The target was the hemolysin expression-modulating protein Hha, a small helical protein from Gammaproteobacteria. The binder, a nanobody (VHH), was modelled against a site formed mainly by Hha's helices, with neighbouring loops at its edges.

Target sequence: MQHKNKIEWLLQFRRYSTKETVEKMAERIAERLDGNEYLYFQSAVDHRLAELTMNRLYDKIPAKVWHYVK

Starting nanobody: QVQLQESGGGLVQPGGSLRLSCAASGFTLSDYNVYWVRQAPEKGLEWVSTIYPGGGNTYYKDSVKGRFTVSRDNAKNTLYLQMNSLKPEDAAQYYCAASDDSGYYSTLYRGQGTQVTVSS

Predicted complex (target, then binder):
Amino acid sequence: MQHKNKIEWLLQFRRYSTKETVEKMAERIAERLDGNEYLYFQSAVDHRLAELTMNRLYDKIPAKVWHYVK
Amino acid sequence: QVQLQESGGGLVQPGGSLRLSCAASGFTLSDYNVYWVRQAPEKGLEWVSTIYPGGGNTYYKDSVKGRFTVSRDNAKNTLYLQMNSLKPEDAAQYYCAASDDSGYYSTLYRGQGTQVTVSS
Repeated sequence: MQHKNKIEWLLQFRRYSTKETVEKMAERIAERLDGNEYLYFQSAVDHRLAELTMNRLYDKIPAKVWHYVK
Repeated sequence: QVQLQESGGGLVQPGGSLRLSCAASGFTLSDYNVYWVRQAPEKGLEWVSTIYPGGGNTYYKDSVKGRFTVSRDNAKNTLYLQMNSLKPEDAAQYYCAASDDSGYYSTLYRGQGTQVTVSS
């Protein structure tokens, strides 16, 4: 019953400083998740990738930023 | 009411094609991060594809790259997953899910799924 919400996942991914590391860790973790926790996890990964793209932390990702996230 | 509805699943032979639809009502789908995920009976939930808001980039799991393509019809508020060269390991219940980035807590919507069966 140890399901993380989006912020708990985001804080974990904020430990990683490159998109490559975030993507690699996300791939490993995703294999162990299911249900809604997986979807909250994916939202946190996307949030962190956007932060790394723009080199800043956000409480909410501005809509225009998503066009730059690769 | 807010809804996502998947459709387009069915039975197909290996090497065949299907196109899944993810139709949204009650919200504008292109404002959300949208995910295609799937679940096979003997496996957990598996990520397939992500599409970012406003016609942003799309991403695919390595095992489906080159075979699956997401497309969008904003006038119909619908996403599509075109699945080509289907393999037995692609058989699963397919779901679309939408998540906004409302800060640290996302609003999450998910449909009931549509079944894809690949028989040899």

Residues were numbered sequentially along each chain, not by an antibody scheme. One target helix ran through the site, presenting Tyr38, Leu39 and Tyr40 to the binder's framework and CDR3, followed by the polar Gln42, Ser43 and Asp46. The binder's CDR1 and CDR2 met target Asp46 and Trp66, and CDR2 also reached the end of the target chain. All structures and changes in binding were computed predictions, and none was measured in an experiment.

The first step made the CDR3 swap D101P. Binder Asp101 had formed a salt bridge with target Lys6, hydrogen-bonded to His47 and the Ile61 backbone, and touched Trp66. The variant ranked about level with the start and was not kept. Proline retained only the Trp66 contact, while binder Tyr104 gained one with target Arg14, so the aspartate's polar bonds appeared dispensable in this setting.

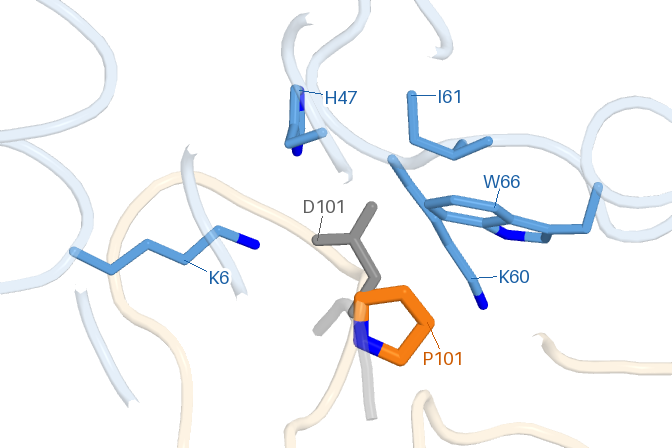
D101P with target Lys6, His47, Ile61 and Trp66; close-ups show the old side chain in gray, the new one in orange and target residues in blue. Here and below, any dashes link polar atoms that lie close in one sampled model; the text counts only contacts that most of the models share.

Next, S99I replaced a CDR3 serine that hydrogen-bonded to target Ser43. The result was a better predicted binder and became the best design so far. Isoleucine lay against target Leu39, Tyr40 and Ser43. A nonpolar side chain probably suited this largely hydrophobic patch better than a hydroxyl, even though binder Ser106 also lost its hydrogen bond to Ser43.

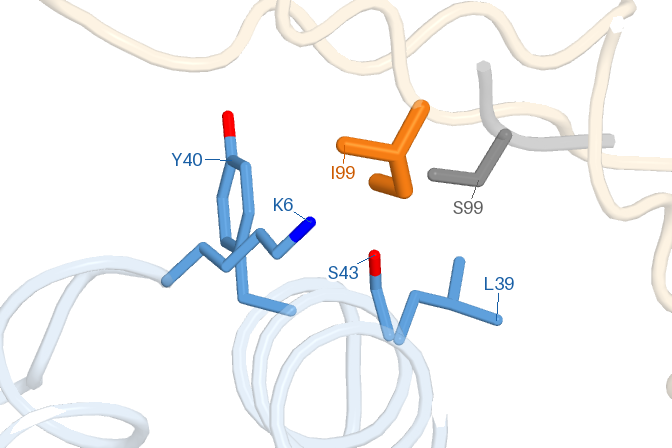
S99I beside target Leu39, Tyr40 and Ser43.

I99A then trimmed the isoleucine that touched those three target residues. The ranking hardly moved, and Ile99 stayed. Alanine only grazed target Ser43, while binder Asp101 regained a contact with target Ile61. This suggested that the preceding gain owed more to removing a polar group than to filling space.

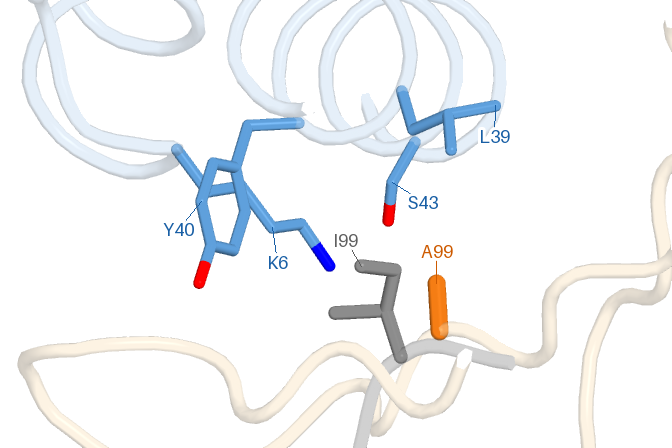
I99A with target Leu39, Tyr40 and Ser43.

In CDR1, N33R replaced an asparagine that hydrogen-bonded to target Asp46 and rested on Trp66. This design ranked lower than the best so far. Arginine kept the Trp66 contact, formed a salt bridge with Asp46 and hydrogen-bonded to target Ser43, but it also brought its positive charge near target Lys6. That repulsion, or its bulk, may have outweighed the new bonds.

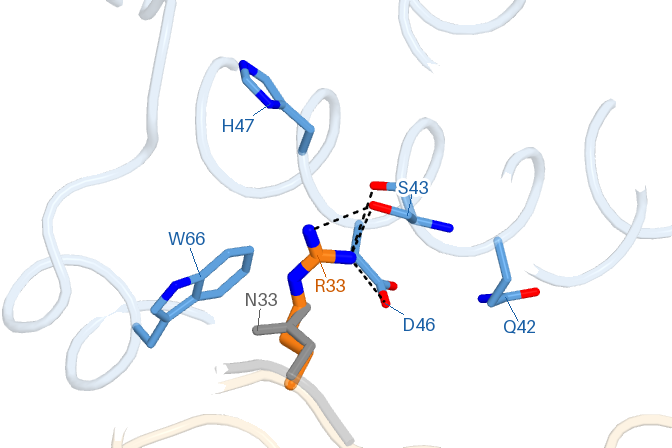
N33R among target Ser43, Asp46 and Trp66.

D101E lengthened the binder's acidic side chain that paired with target Lys6. Predicted binding was essentially unchanged, so the aspartate was retained. Glutamate preserved the salt bridge and added a hydrogen bond to target Ser43, while binder Arg110 lost one to target Asn36. As with proline, the position seemed tolerant.

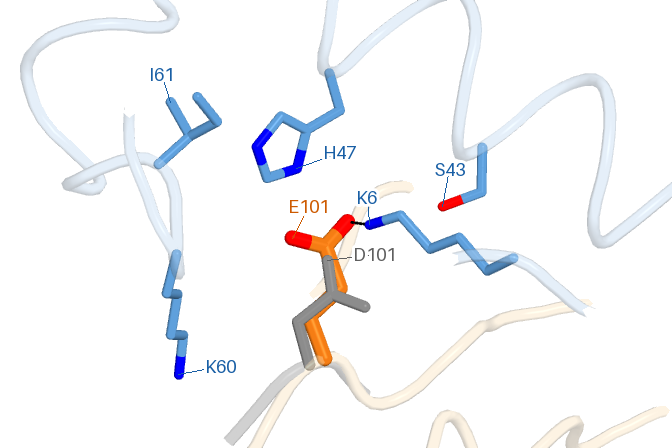
D101E near target Lys6, Ser43 and His47.

The following step, L108S, put a small polar residue in place of the CDR3 leucine that sat against target Asn36, Leu39 and Tyr40. The variant was a far poorer predicted binder. It could not be placed reliably on the target, leaving no new contacts to interpret. Loss of hydrophobic cover over Leu39 and Tyr40 was a likely cause.

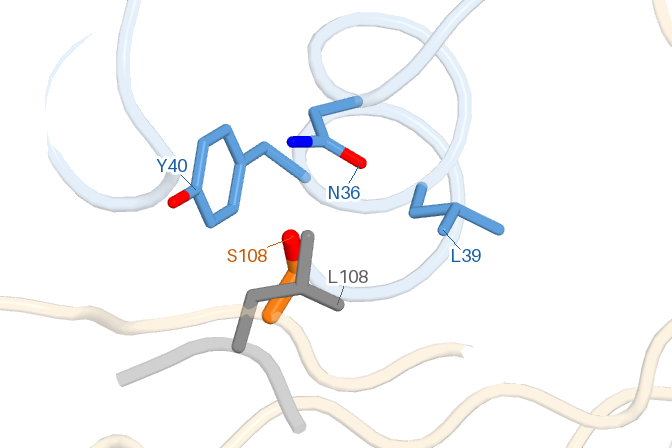
L108S with target Asn36, Leu39 and Tyr40.

I99M exchanged the binder's branched isoleucine, in contact with target Leu39, Tyr40 and Ser43, for a longer, flexible side chain. It ranked lower. Methionine reached the same three residues, so the contacts alone did not explain the drop. Its extra length may have fitted less comfortably in a space that accepted isoleucine and alanine.

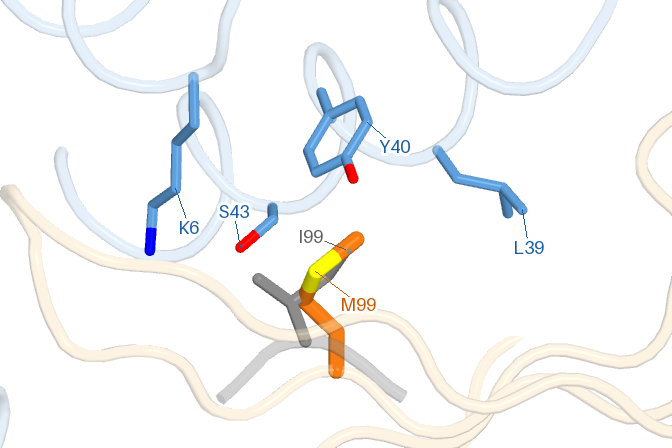
I99M alongside target Leu39, Tyr40 and Ser43.

In CDR2, T50L changed a threonine that only brushed target Asp46. A poorer predicted binder resulted. Leucine made equally little contact; elsewhere, binder Tyr35 gained a hydrogen bond to the backbone of target Ser43, and binder Arg110 lost its bond to target Asn36. These shifts gave no clear cause, although a larger nonpolar group may have been ill suited beside an acid.

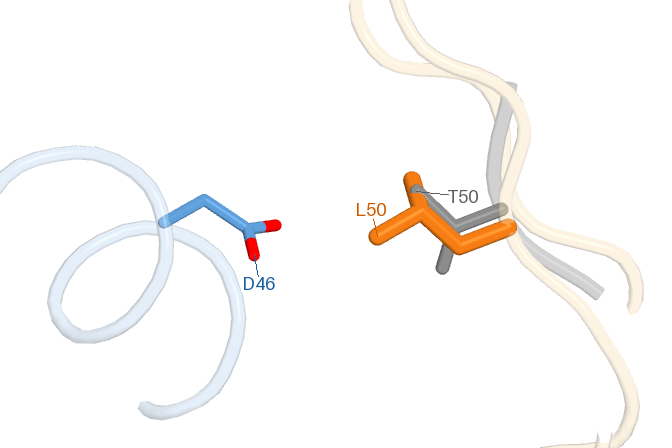
T50L next to target Asp46.

N33G removed the binder side chain that bonded to target Asp46 and touched Trp66. The design ranked lower. Glycine had no stable contact with the target, and binder Tyr52 also lost its hydrogen bond to Asp46. Asn33 may therefore have helped to organize the polar groups around that carboxylate.

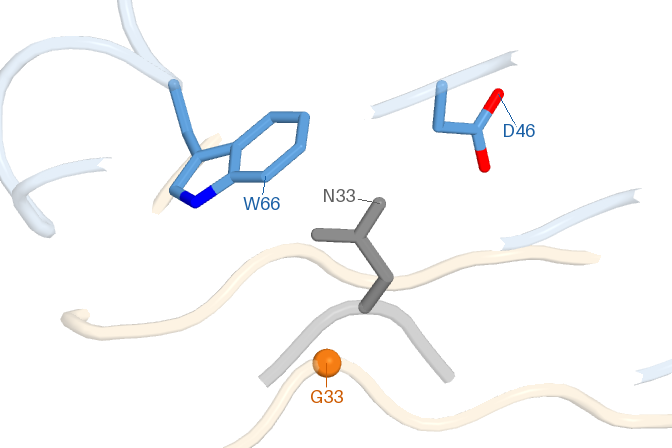
N33G with target Asp46 and Trp66.

At the same position, N33F substituted an aromatic ring for the amide that met target Asp46 and Trp66. This too was a poorer predicted binder, and Asn33 remained. Phenylalanine touched both residues but could not hydrogen-bond to Asp46. Together, the arginine, glycine and phenylalanine variants pointed to a preference for a modestly sized, neutral polar side chain.

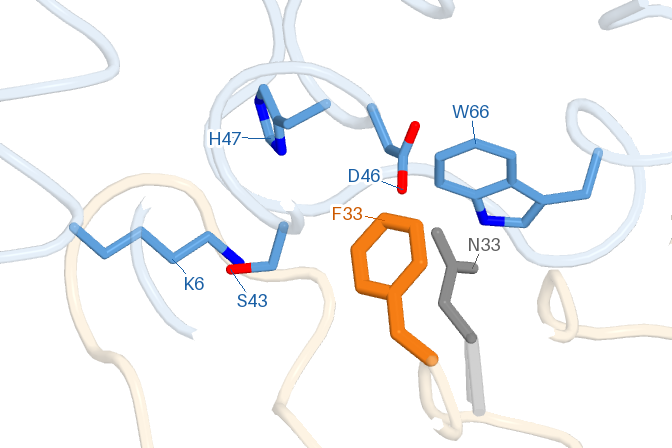
N33F near target Ser43, Asp46 and Trp66.

I99Y introduced a large ring where binder Ile99 met target Leu39, Tyr40 and Ser43. It ranked far lower, and no dependable arrangement of the complex emerged. Tyrosine was probably too bulky for the space, in line with the milder penalty for methionine.

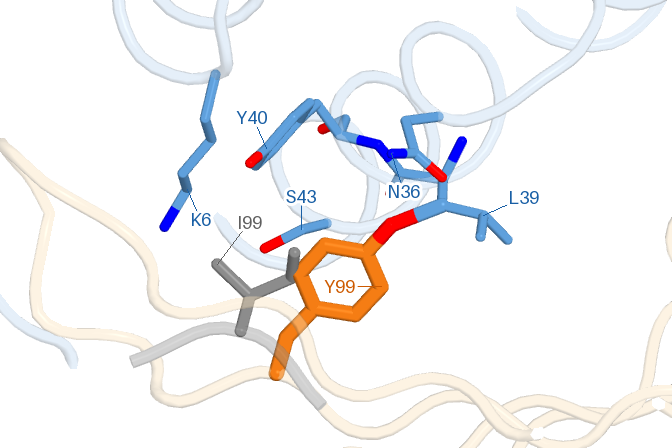
I99Y with target Asn36, Leu39, Tyr40 and Ser43.

With I99D, a negative charge replaced the same isoleucine on the target's Leu39, Tyr40 and Ser43 patch. The design was a much poorer predicted binder, again with an uncertain position on the target. Since aspartate is no larger than isoleucine, the likelier problem was the cost of stripping water from a carboxylate beside hydrophobic residues.

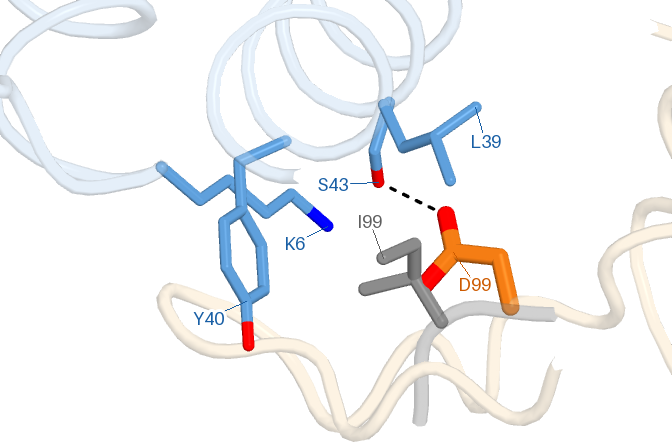
I99D and target Lys6, Leu39, Tyr40 and Ser43.

A97L enlarged an alanine at the base of CDR3 that touched target Leu39. The variant ranked far below the best design so far and gave no trustworthy model of the contacts. The alanine's methyl group presumably filled the available room already, so that leucine crowded the interface despite being hydrophobic.

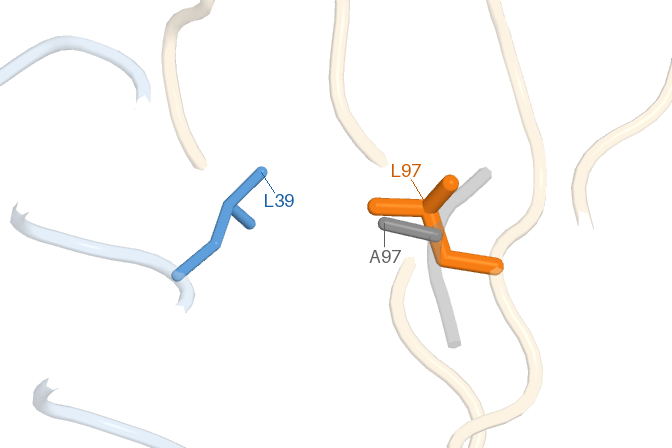
A97L beside target Leu39.

The CDR2 swap Y59F removed the hydroxyl from a tyrosine lying against target Lys70. It ranked higher and was carried forward with S99I. Phenylalanine kept the Lys70 contact, and the backbone of binder Trp47 gained a hydrogen bond to target Tyr38. The ring seemed sufficient here, and losing the hydroxyl may have let the neighbouring framework settle more favorably.

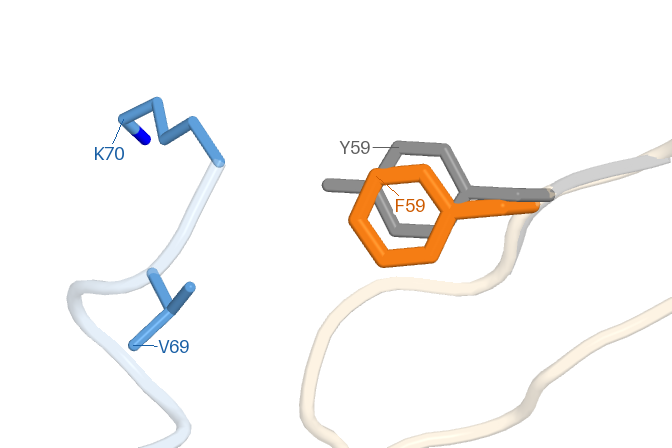
Y59F with target Val69 and Lys70.

On that background, L108Y put an aromatic residue in place of the binder leucine covering target Asn36, Leu39 and Tyr40. This produced a far poorer predicted binder. Tyrosine still touched Leu39 and Tyr40, but binder Val37, Leu45 and Ala97 all lost contact with Leu39. The ring probably pried this hydrophobic cluster apart. Taken with the serine variant, the result suggested that both the size and the nonpolar character of leucine mattered.

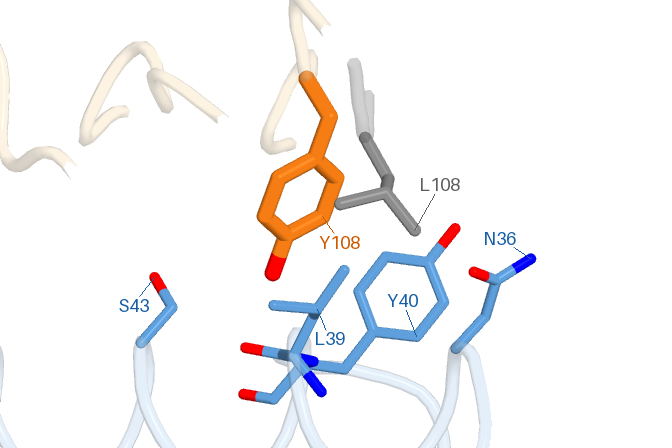
L108Y among target Asn36, Leu39, Tyr40 and Ser43.

P53G replaced a rigid CDR2 proline that rested on target Trp66. The variant was a better predicted binder and became the best design so far. Glycine only skimmed target Ala63, Trp66 and His67. However, binder Asp31 gained contact with target Ala63, binder Ile99 regained contact with target Leu39, and binder Ser102 hydrogen-bonded to target Lys60, although the Trp47 backbone bond to target Tyr38 disappeared. A smaller, more flexible residue may have allowed the surrounding loops to seat more closely.

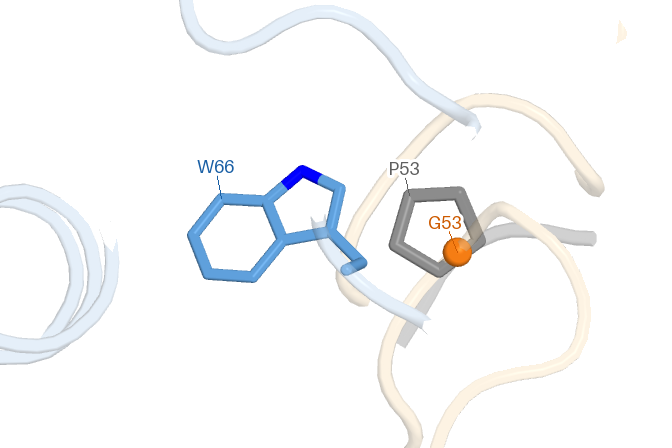
P53G next to target Trp66.

Further along CDR2, G56N added a side chain to a glycine in marginal contact with target Trp66 and His67. It ranked much lower. Asparagine found no consistent partner. Binder Asn57 gained hydrogen bonds to the backbone of those two residues, but binder Asp31, Ile99 and Asp101 lost contact with target Ala63, Leu39 and Lys60, respectively. Glycine may have supported a turn whose shape influenced the wider interface.

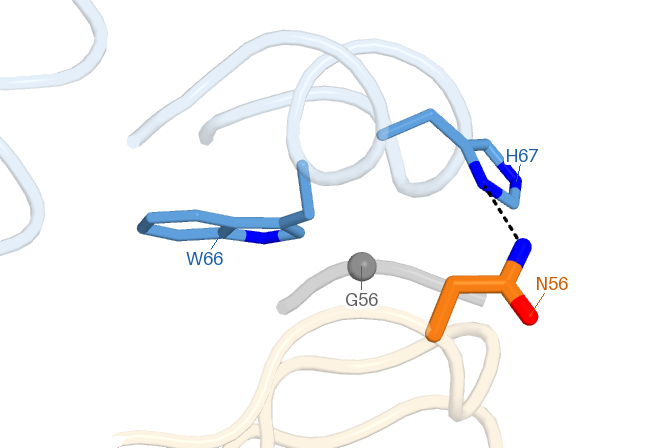
G56N with target Trp66 and His67.

I99T kept a branched side chain but introduced a hydroxyl where binder Ile99 touched target Leu39, Tyr40 and Ser43. The outcome was a far poorer predicted binder. Threonine scarcely reached Leu39 and Ser43, and binder Asp101 shifted its contacts from target Lys6 and Lys60 toward His47 and Ile61. Because the smaller alanine had been tolerated, albeit in an earlier design, polarity was a more plausible cause than lost bulk.

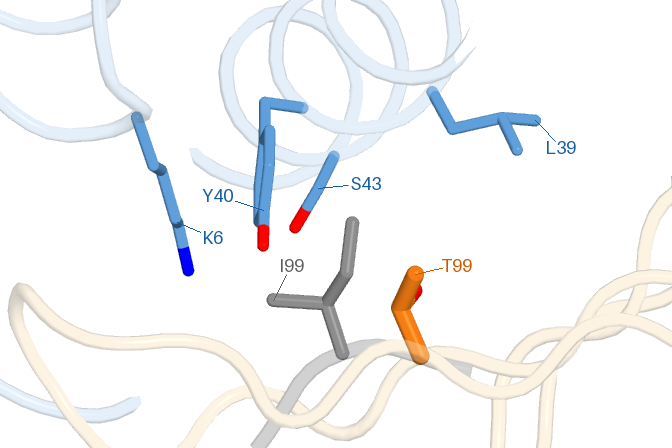
I99T near target Lys6, Leu39, Tyr40 and Ser43.

G53N restored a side chain at the binder glycine that lightly touched target Ala63, Trp66 and His67. The design ranked lower, and glycine was kept. Asparagine leaned on Trp66 as proline had, while binder Asp31 lost target Ala63, and binder Asp101 and Ser102 lost target Lys60. This supported the idea that a side chain here hindered contacts by the other loops.

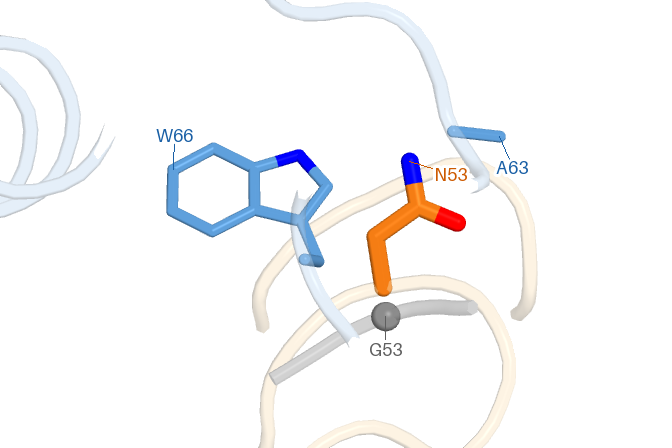
G53N beside target Ala63 and Trp66.

The best design overall combined S99I, Y59F and P53G. It ranked far higher than the starting nanobody, and its interface was predicted with confidence.

Final nanobody: QVQLQESGGGLVQPGGSLRLSCAASGFTLSDYNVYWVRQAPEKGLEWVSTIYGGGGNTFYKDSVKGRFTVSRDNAKNTLYLQMNSLKPEDAAQYYCAAIDDSGYYSTLYRGQGTQVTVSS

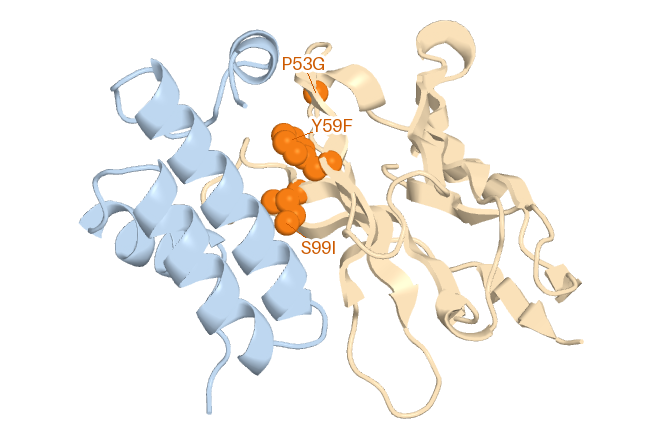
The final complex, with the target in pale blue, the binder in pale orange and the residues changed by S99I, Y59F and P53G as orange spheres.

Overall, the predictions favored a closely fitted hydrophobic surface around target Leu39 and Tyr40, supplied by binder Ala97, Ile99 and Leu108, with framework Leu45 on Leu39 and Trp47 on target Tyr38. Binder position 99 was best served by a compact nonpolar residue, isoleucine or alanine, position 97 by the small alanine, and position 108 by leucine. At target Asp46, the favored design retained hydrogen bonds from binder Tyr35 and Tyr52, while nearby Asn33, resting on target Trp66, outranked each replacement tried. In CDR2, the predictions preferred phenylalanine at 59 against target Lys70 and glycine at 53 and 56. Binder position 101 was permissive despite its salt bridge to target Lys6. The changes to avoid, by these predictions, were polar, charged or oversized side chains in the hydrophobic cluster, leucine at position 50, and added bulk at those two CDR2 glycines.